Side-chain replacements in a minibinder against a DUF7716 protein

The target is a DUF7716 domain-containing protein from Myxococcaceae, and the sequence used may be just one domain of it.

Target sequence: MSNFEWLGNILSRIETYPWFGHALYVEGNAPFETKTRAMVLAYDVYSDEPPPLAVAHGLRRTLSVDQAQGIVMNARMQRPEVTPSELVQAFNYYWKRDAFIDFSRQ

Starting binder, 85 residues: NEETEEEVEARKAERRRAKYGPTVAAAIRQVFAEEGVEEGAELEYDKKRELDEKILALAKREFPNYNRAGLRELVIAMLKEALAR

Structure prediction before any mutation:
Amino acid sequence: MSNFEWLGNILSRIETYPWFGHALYVEGNAPFETKTRAMVLAYDVYSDEPPPLAVAHGLRRTLSVDQAQGIVMNARMQRPEVTPSELVQAFNYYWKRDAFIDFSRQ
Amino acid sequence: NEETEEEVEARKAERRRAKYGPTVAAAIRQVFAEEGVEEGAELEYDKKRELDEKILALAKREFPNYNRAGLRELVIAMLKEALAR
Repeated sequence: MSNFEWLGNILSRIETYPWFGHALYVEGNAPFETKTRAMVLAYDVYSDEPPPLAVAHGLRRTLSVDQAQGIVMNARMQRPEVTPSELVQAFNYYWKRDAFIDFSRQ
Repeated sequence: NEETEEEVEARKAERRRAKYGPTVAAAIRQVFAEEGVEEGAELEYDKKRELDEKILALAKREFPNYNRAGLRELVIAMLKEALAR
């Protein structure tokens, strides 16, 4: 019944999700972790109302799938063997800084 | 450490709008004129998405190296504002 997934797994497979009108809704607060529970949910991009499942599970919207796909693509260009933990690091960096991480400066 | 998540989002939105806002506003005016759309119009979701894509395409011509996801977020925000009048 649960549609929860680990954030690290979502990011590792992010290209498989619809990019438009979908976002990552997460349990808990930043900084996020590989095993942060999350759902990729459809939402109305032109409304402030959260999707029912986000409300039901107390999840908050973080980044859109479009943003997450850009983060992961950028991370893989830097490190073709990037790990789920490193993807979460890149996600956290973008969440805080509105910019792509530079692994060489970390 | 003292910046809340709301404050972080507000700062990010402010930076995007300061840098790209005038170009997006011009793109909105152009697309609205071309489509015969007035501010405050009630539109179906698919029409909003069509306008969004057209506005983004125009704005991207001015910023070819911009982080696409960040520019799209601003286009969505400003389109919402224009339709909420």

The target's site combines loop residues (including W19, F20, Y43 to D48, D98 and F100), strand residues R60 to T62, and helical residues D66, Q67 and Y94 to K96. All structures and binding effects here are computed, not measured. Each step makes replacements in the binder and is compared with the baseline, the best design so far.

The first step models N67→D, and it appears to enhance binding greatly. This loop residue keeps its hydrogen bond to target Y94 and now also rests against that ring and target F100. Aspartate is about the size of asparagine, but its charge may make it a better acceptor for the tyrosine hydroxyl. D67 joins the baseline.

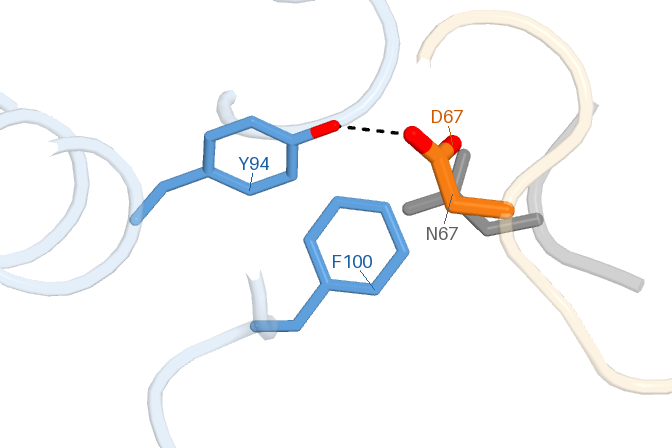
N67→D, with the old side chain in gray, the new one in orange, and target Y94 and F100 in blue. Only one of the repeated predictions is pictured each time, with dashes for its possible hydrogen bonds; some don't hold up in repeat predictions, and the text doesn't count them.

Predicted affinity after L79→Y is about unchanged. In helix 3, the leucine only grazes target Y46, whereas tyrosine lies against it. Binder R72 loses its salt bridge to target D66, which may offset the added packing. L79 stays.

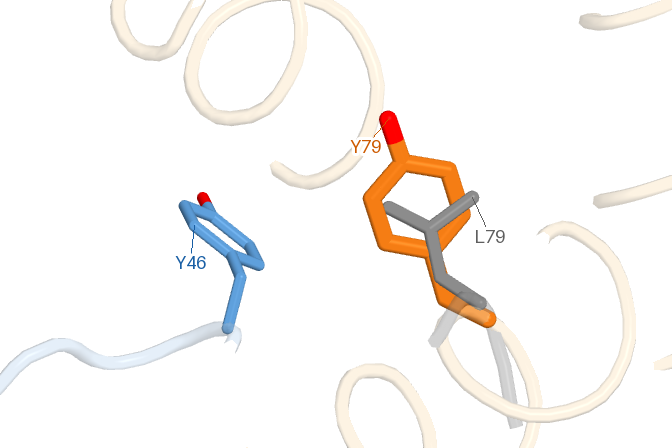
L79→Y beside target Y46.

Y45→S is evaluated next, and the prediction is strongly unfavorable. The helix 2 tyrosine sits against target F20 and Y46, and with serine the binder has no reliable placement. A small polar group probably cannot cover those rings. Y45 stays.

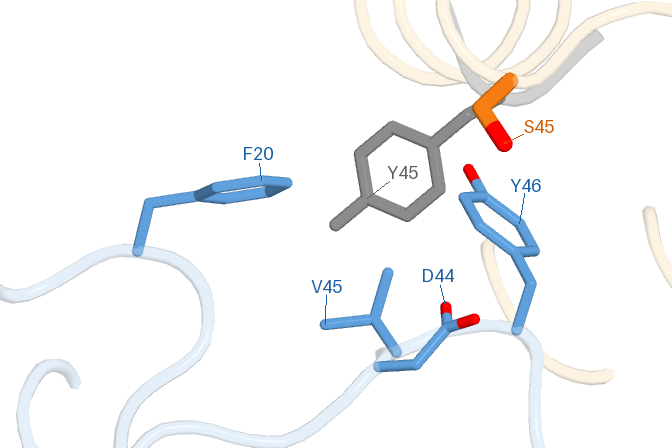
Y45→S with target F20, D44, V45 and Y46.

With E9→Y and R72→M together, modeled binding drops sharply. Position 9 in helix 1 touches target W95 either way. In helix 3, methionine finds no lasting partner, where arginine lay against target W19 and paired with target D66. That loss is a plausible cause, though the step doesn't isolate it. Neither is kept.

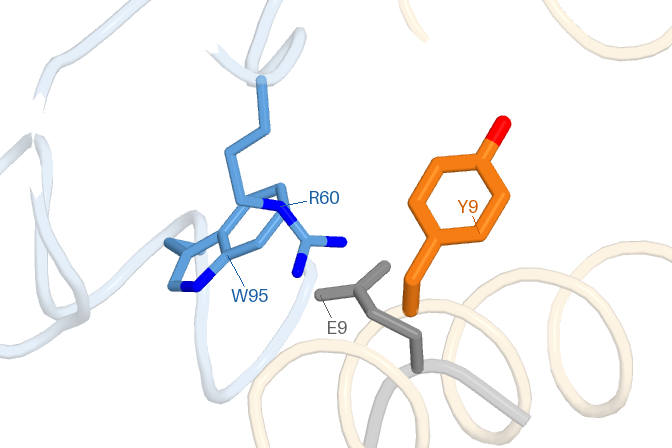
E9→Y near target R60 and W95.

D67→F is a large predicted loss for binding. No dependable bound arrangement emerges. Phenylalanine cannot accept the hydrogen bond from target Y94 and may be too bulky beside target F100, so the aspartate remains.

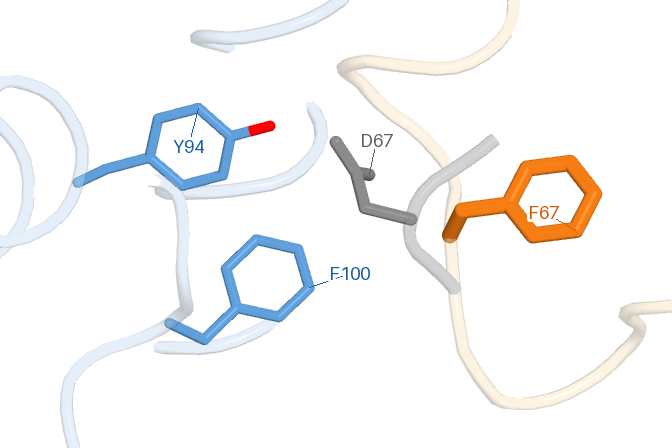
D67→F with target Y94 and F100.

Modeled together, E5→K and K12→I appear to impair binding. In helix 1, position 5 trades a salt bridge to target R60 and a hydrogen bond to the target A30 backbone for a bond to the target R61 backbone, leaving like charges side by side. I12 loses the lysine's hydrogen bond to the target W95 backbone and hardly reaches that residue. Either could hurt, and both are dropped.

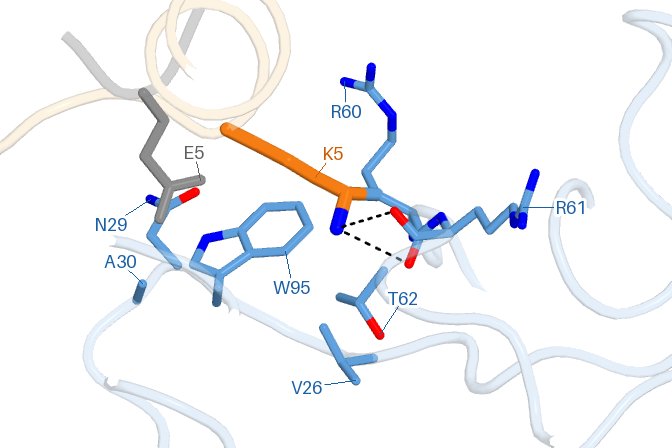
E5→K among target N29, A30, R60, R61 and W95.

Computed affinity after D67→S with L79→K is much reduced. Serine keeps the contacts with target Y94 and F100, and lysine, like leucine, only skims target Y46. Binder Y66 gains a hydrogen bond to target D98, but binder I76 and K80 come away from target V45 and Y46, respectively. The missing negative charge or a disturbed helix 3 could be responsible. The baseline stands.

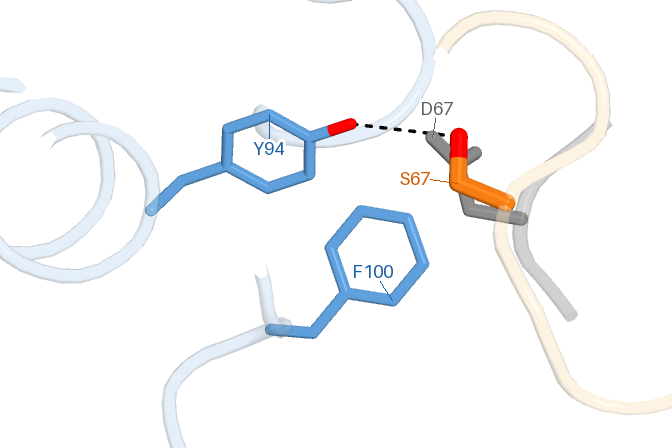
D67→S with target Y94 and F100.

E9→I is evaluated alone, and the prediction is favorable. Both side chains lean on target W95, but a hydrophobic one may suit the indole better. Binder D52 also picks up packing against target Y46. I9 is carried forward.

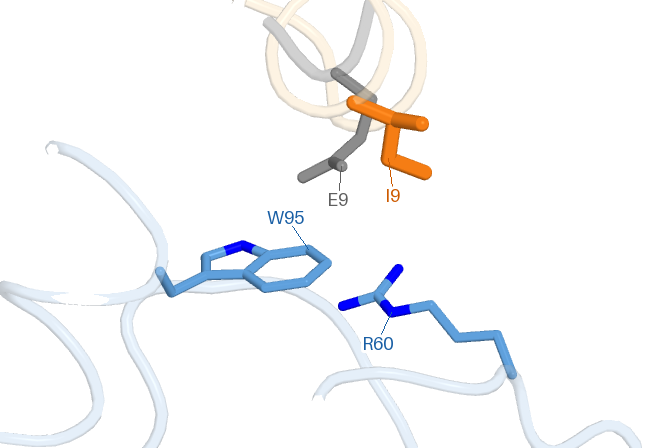
E9→I near target R60 and W95.

On trying E73→Y, binding drops, per the model. The helix 3 glutamate pairs with target R61 and touches target Q67, while tyrosine merely brushes target Y43. The binder shifts, and its R16 loses a salt bridge to target D98. The acid seems to help position the binder, and it stays.

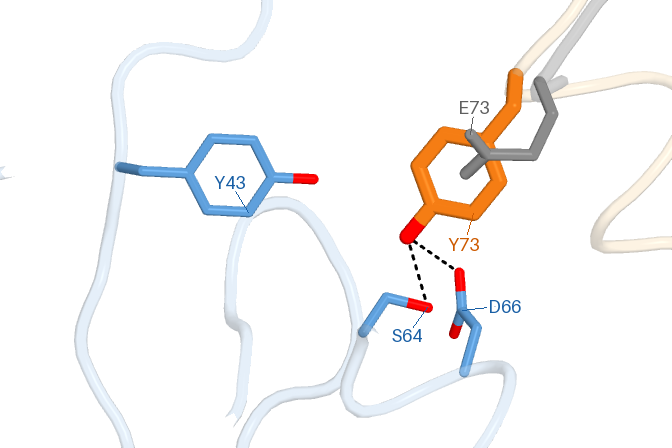
E73→Y, with the old binder laid onto the new pose, near target Y43, S64 and D66.

E5→D with G70→S is a predicted gain for binding. The shorter acid keeps the salt bridge to target R60, nestles against target N29 and W95, and hydrogen-bonds to the target A30 backbone instead of W95. In helix 3, where glycine made little contact, serine hydrogen-bonds to target Q67, Y94 and D98, apparently filling a small polar gap. The credit can't be divided, and both enter the baseline.

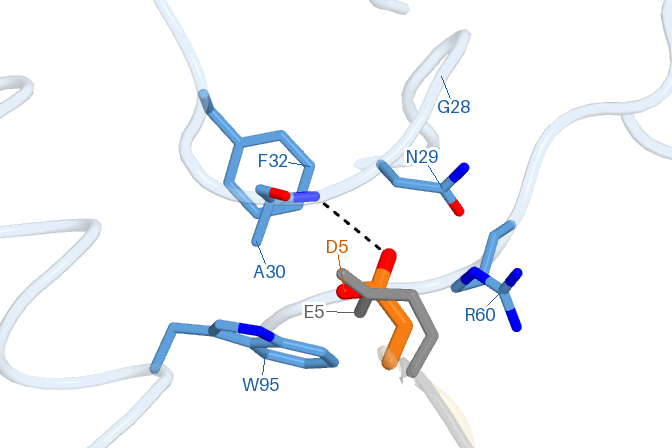
E5→D among target N29, A30, R60 and W95.

The next step models K12→T with E73→R, which appears to impair binding severely. Threonine touches target D98 but gives up the hydrogen bond to the target W95 backbone. Arginine removes the salt bridge to target R61, which may now repel it, and scarcely meets target L63 and Q67. Neither is kept.

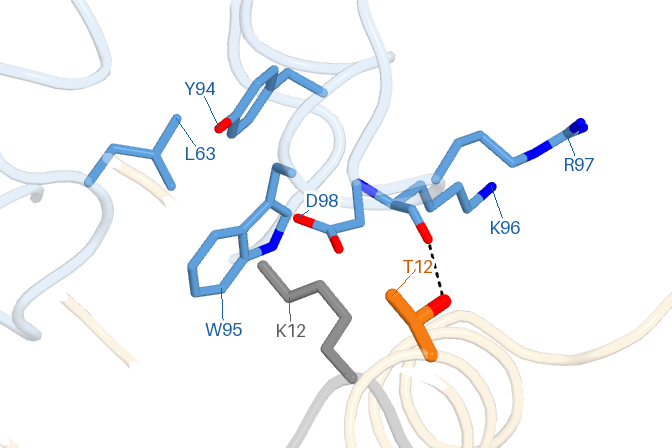
K12→T near target W95, K96 and D98.

Expected affinity after Y45→I is greatly reduced. Isoleucine loses target F20 and makes only glancing contact with target Y46. Taken with the serine result, this suggests the position needs the ring's reach and flat face, beyond simple hydrophobicity. Y45 remains.

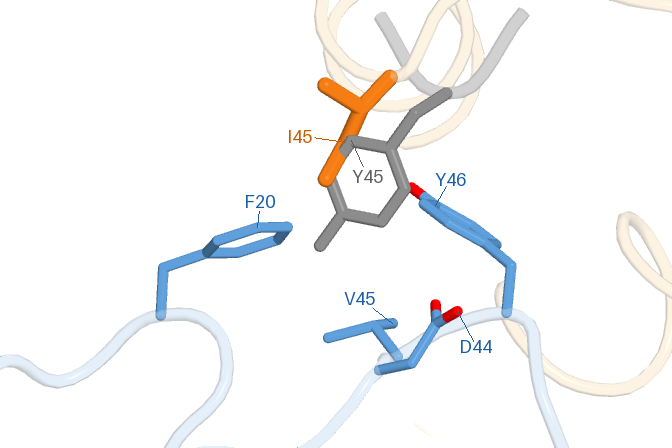
Y45→I with target F20, D44, V45 and Y46.

E6→D and I76→W are evaluated together, and the computed verdict is unfavorable. Either acid at position 6 in helix 1 pairs with target R60. In helix 3, tryptophan adds target F20 to the existing contacts with target V45 and Y46, but binder Y66 and S70 lose their hydrogen bonds to target D98. Bulk in one place may loosen the fit in another. Both are dropped.

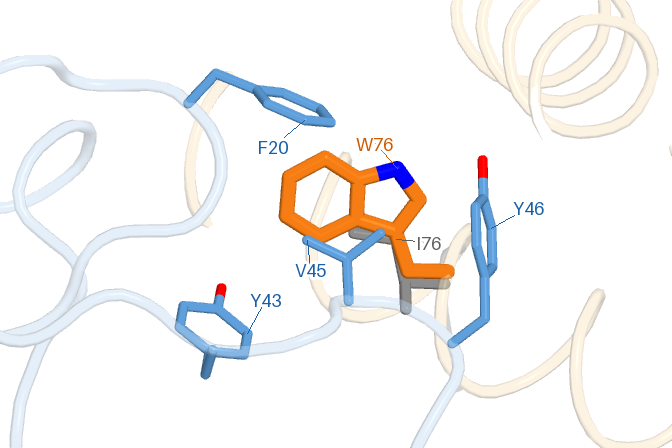
I76→W with target F20, Y43, V45 and Y46.

With I9→E and R49→F, modeled binding rises. The restored glutamate touches and hydrogen-bonds to target W95. In helix 2, phenylalanine lies against both target W19 and F20, where arginine covered only F20, although a backbone hydrogen bond to target Y46 goes. Since isoleucine outranked glutamate earlier, the aromatic packing is the likelier source, but it isn't tested alone. Both are carried forward.

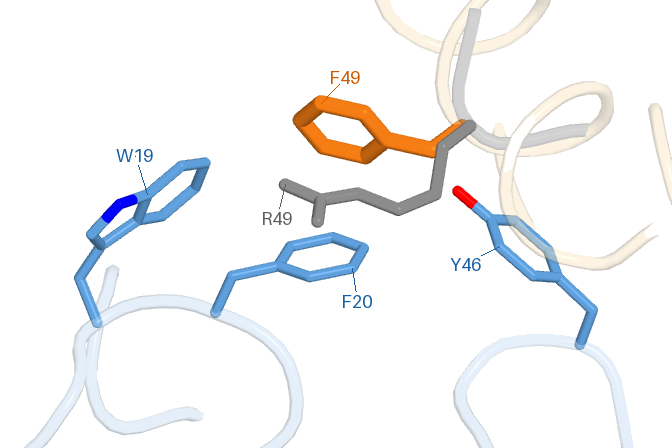
R49→F with target W19, F20 and Y46.

K80→Y is a predicted loss for binding. This helix 3 position still touches target Y46 and S47, but its salt bridge to target D48 becomes plain packing. Binder Y45 also loses its hold on target D44 and V45. The acidic loop seems to prefer a positive partner, and K80 stays.

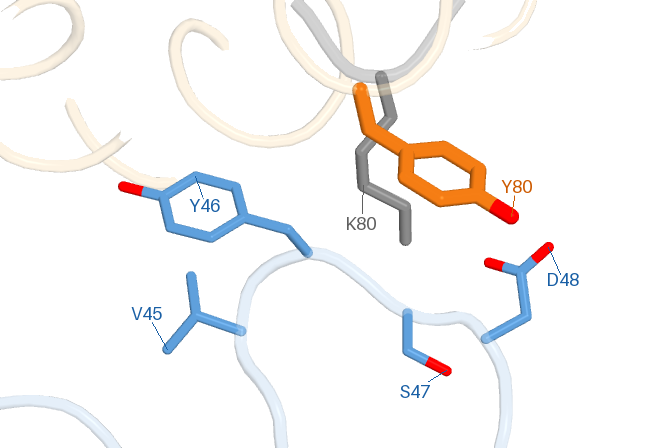
K80→Y along target V45, Y46, S47 and D48.

When K48→L is modeled, it appears to leave binding essentially unaffected. Both side chains reach from helix 2 to target Y46, so the contact probably depends on aliphatic carbons more than charge. The baseline keeps lysine.

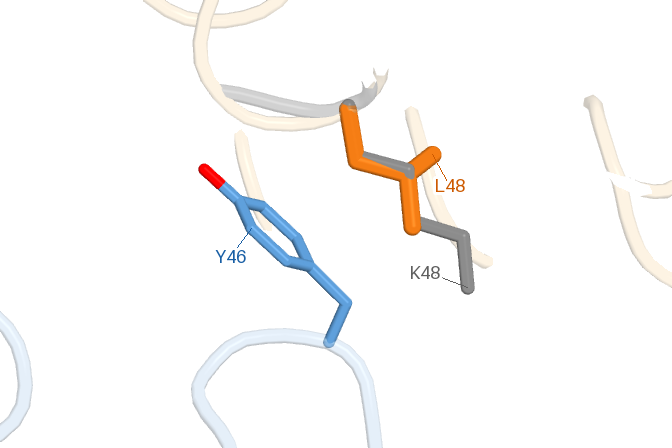
K48→L beside target Y46.

Predicted affinity after I76→W alone is reduced. Tryptophan keeps target V45 and exchanges target Y46 for F20, while binder F49 loses target W19 and binder Y45 loses target D44 and V45. This time the cost belongs to the one replacement, probably because the indole crowds its neighbors. I76 remains.

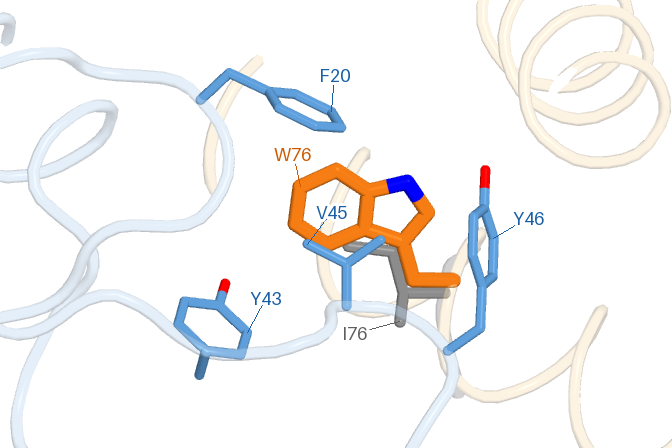
I76→W near target F20, Y43, V45 and Y46.

R16→E with K80→N is evaluated, and the prediction is strongly unfavorable. In the baseline, R16 in helix 1 pairs with target D98, and K80 with target D48. The variant cannot be placed with confidence, plausibly because both salt bridges go and an acid now faces an acid. Neither is kept.

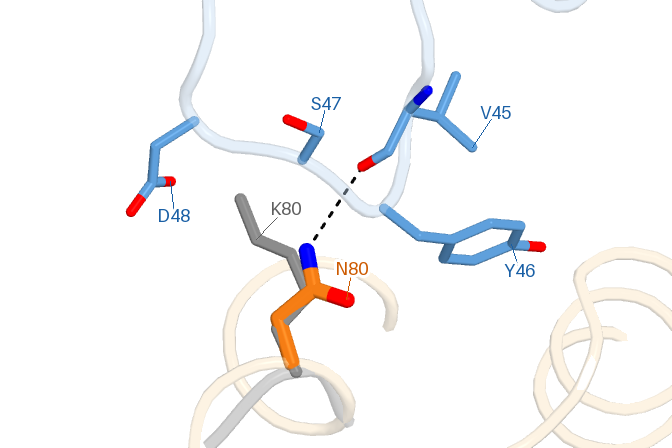
K80→N along target V45, Y46, S47 and D48.

On trying L79→I, binding holds about steady, per the model. The marginal contact with target Y46 disappears, which suggests it contributes little. The baseline is unchanged.

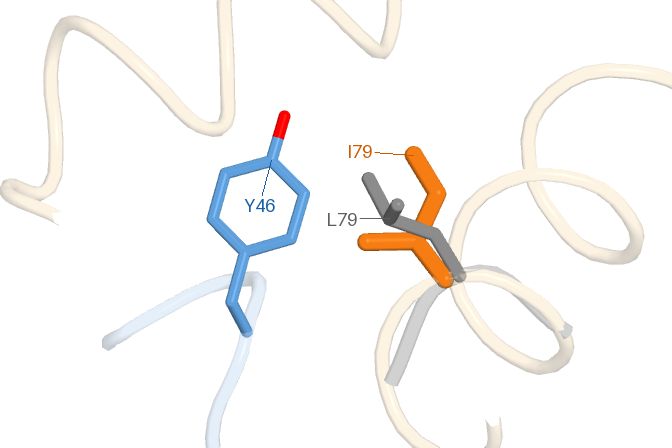
L79→I beside target Y46.

The best design overall carries E5→D, R49→F, N67→D and G70→S, with position 9 back at glutamate. It is predicted to bind far better than the start, with a confidently modeled interface.

Final sequence: NEETDEEVEARKAERRRAKYGPTVAAAIRQVFAEEGVEEGAELEYDKKFELDEKILALAKREFPNYDRASLRELVIAMLKEALAR

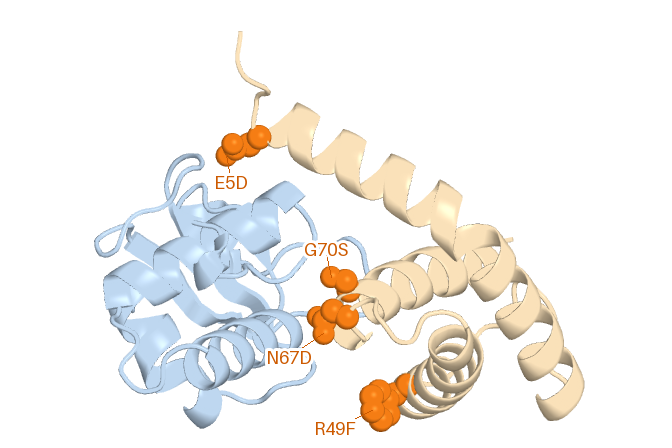
The final complex, with the target pale blue, the binder pale orange and side chains that differ from the start as orange spheres.

For this target, the predictions favor a binder that covers the aromatic loops and matches the surrounding charges. That means rings at binder positions 45 and 49 and a moderately sized hydrophobe at 76, against target W19, F20, V45 and Y46. They favor acids at binder 5 and 73 for target R60 and R61, and aspartate at 67 for target Y94. Basic residues at binder 16, 72 and 80 meet target D98, D66 and D48, while binder K12 and S70 supply hydrogen bonds, though the evidence for 5, 12, 16, 70 and 72 comes only from paired replacements. Binder positions 48 and 79 tolerate the single replacements tried. The predictions argue against removing the ring at 45, putting bulky aromatics at 67 or 76, and neutralizing or reversing the paired charges.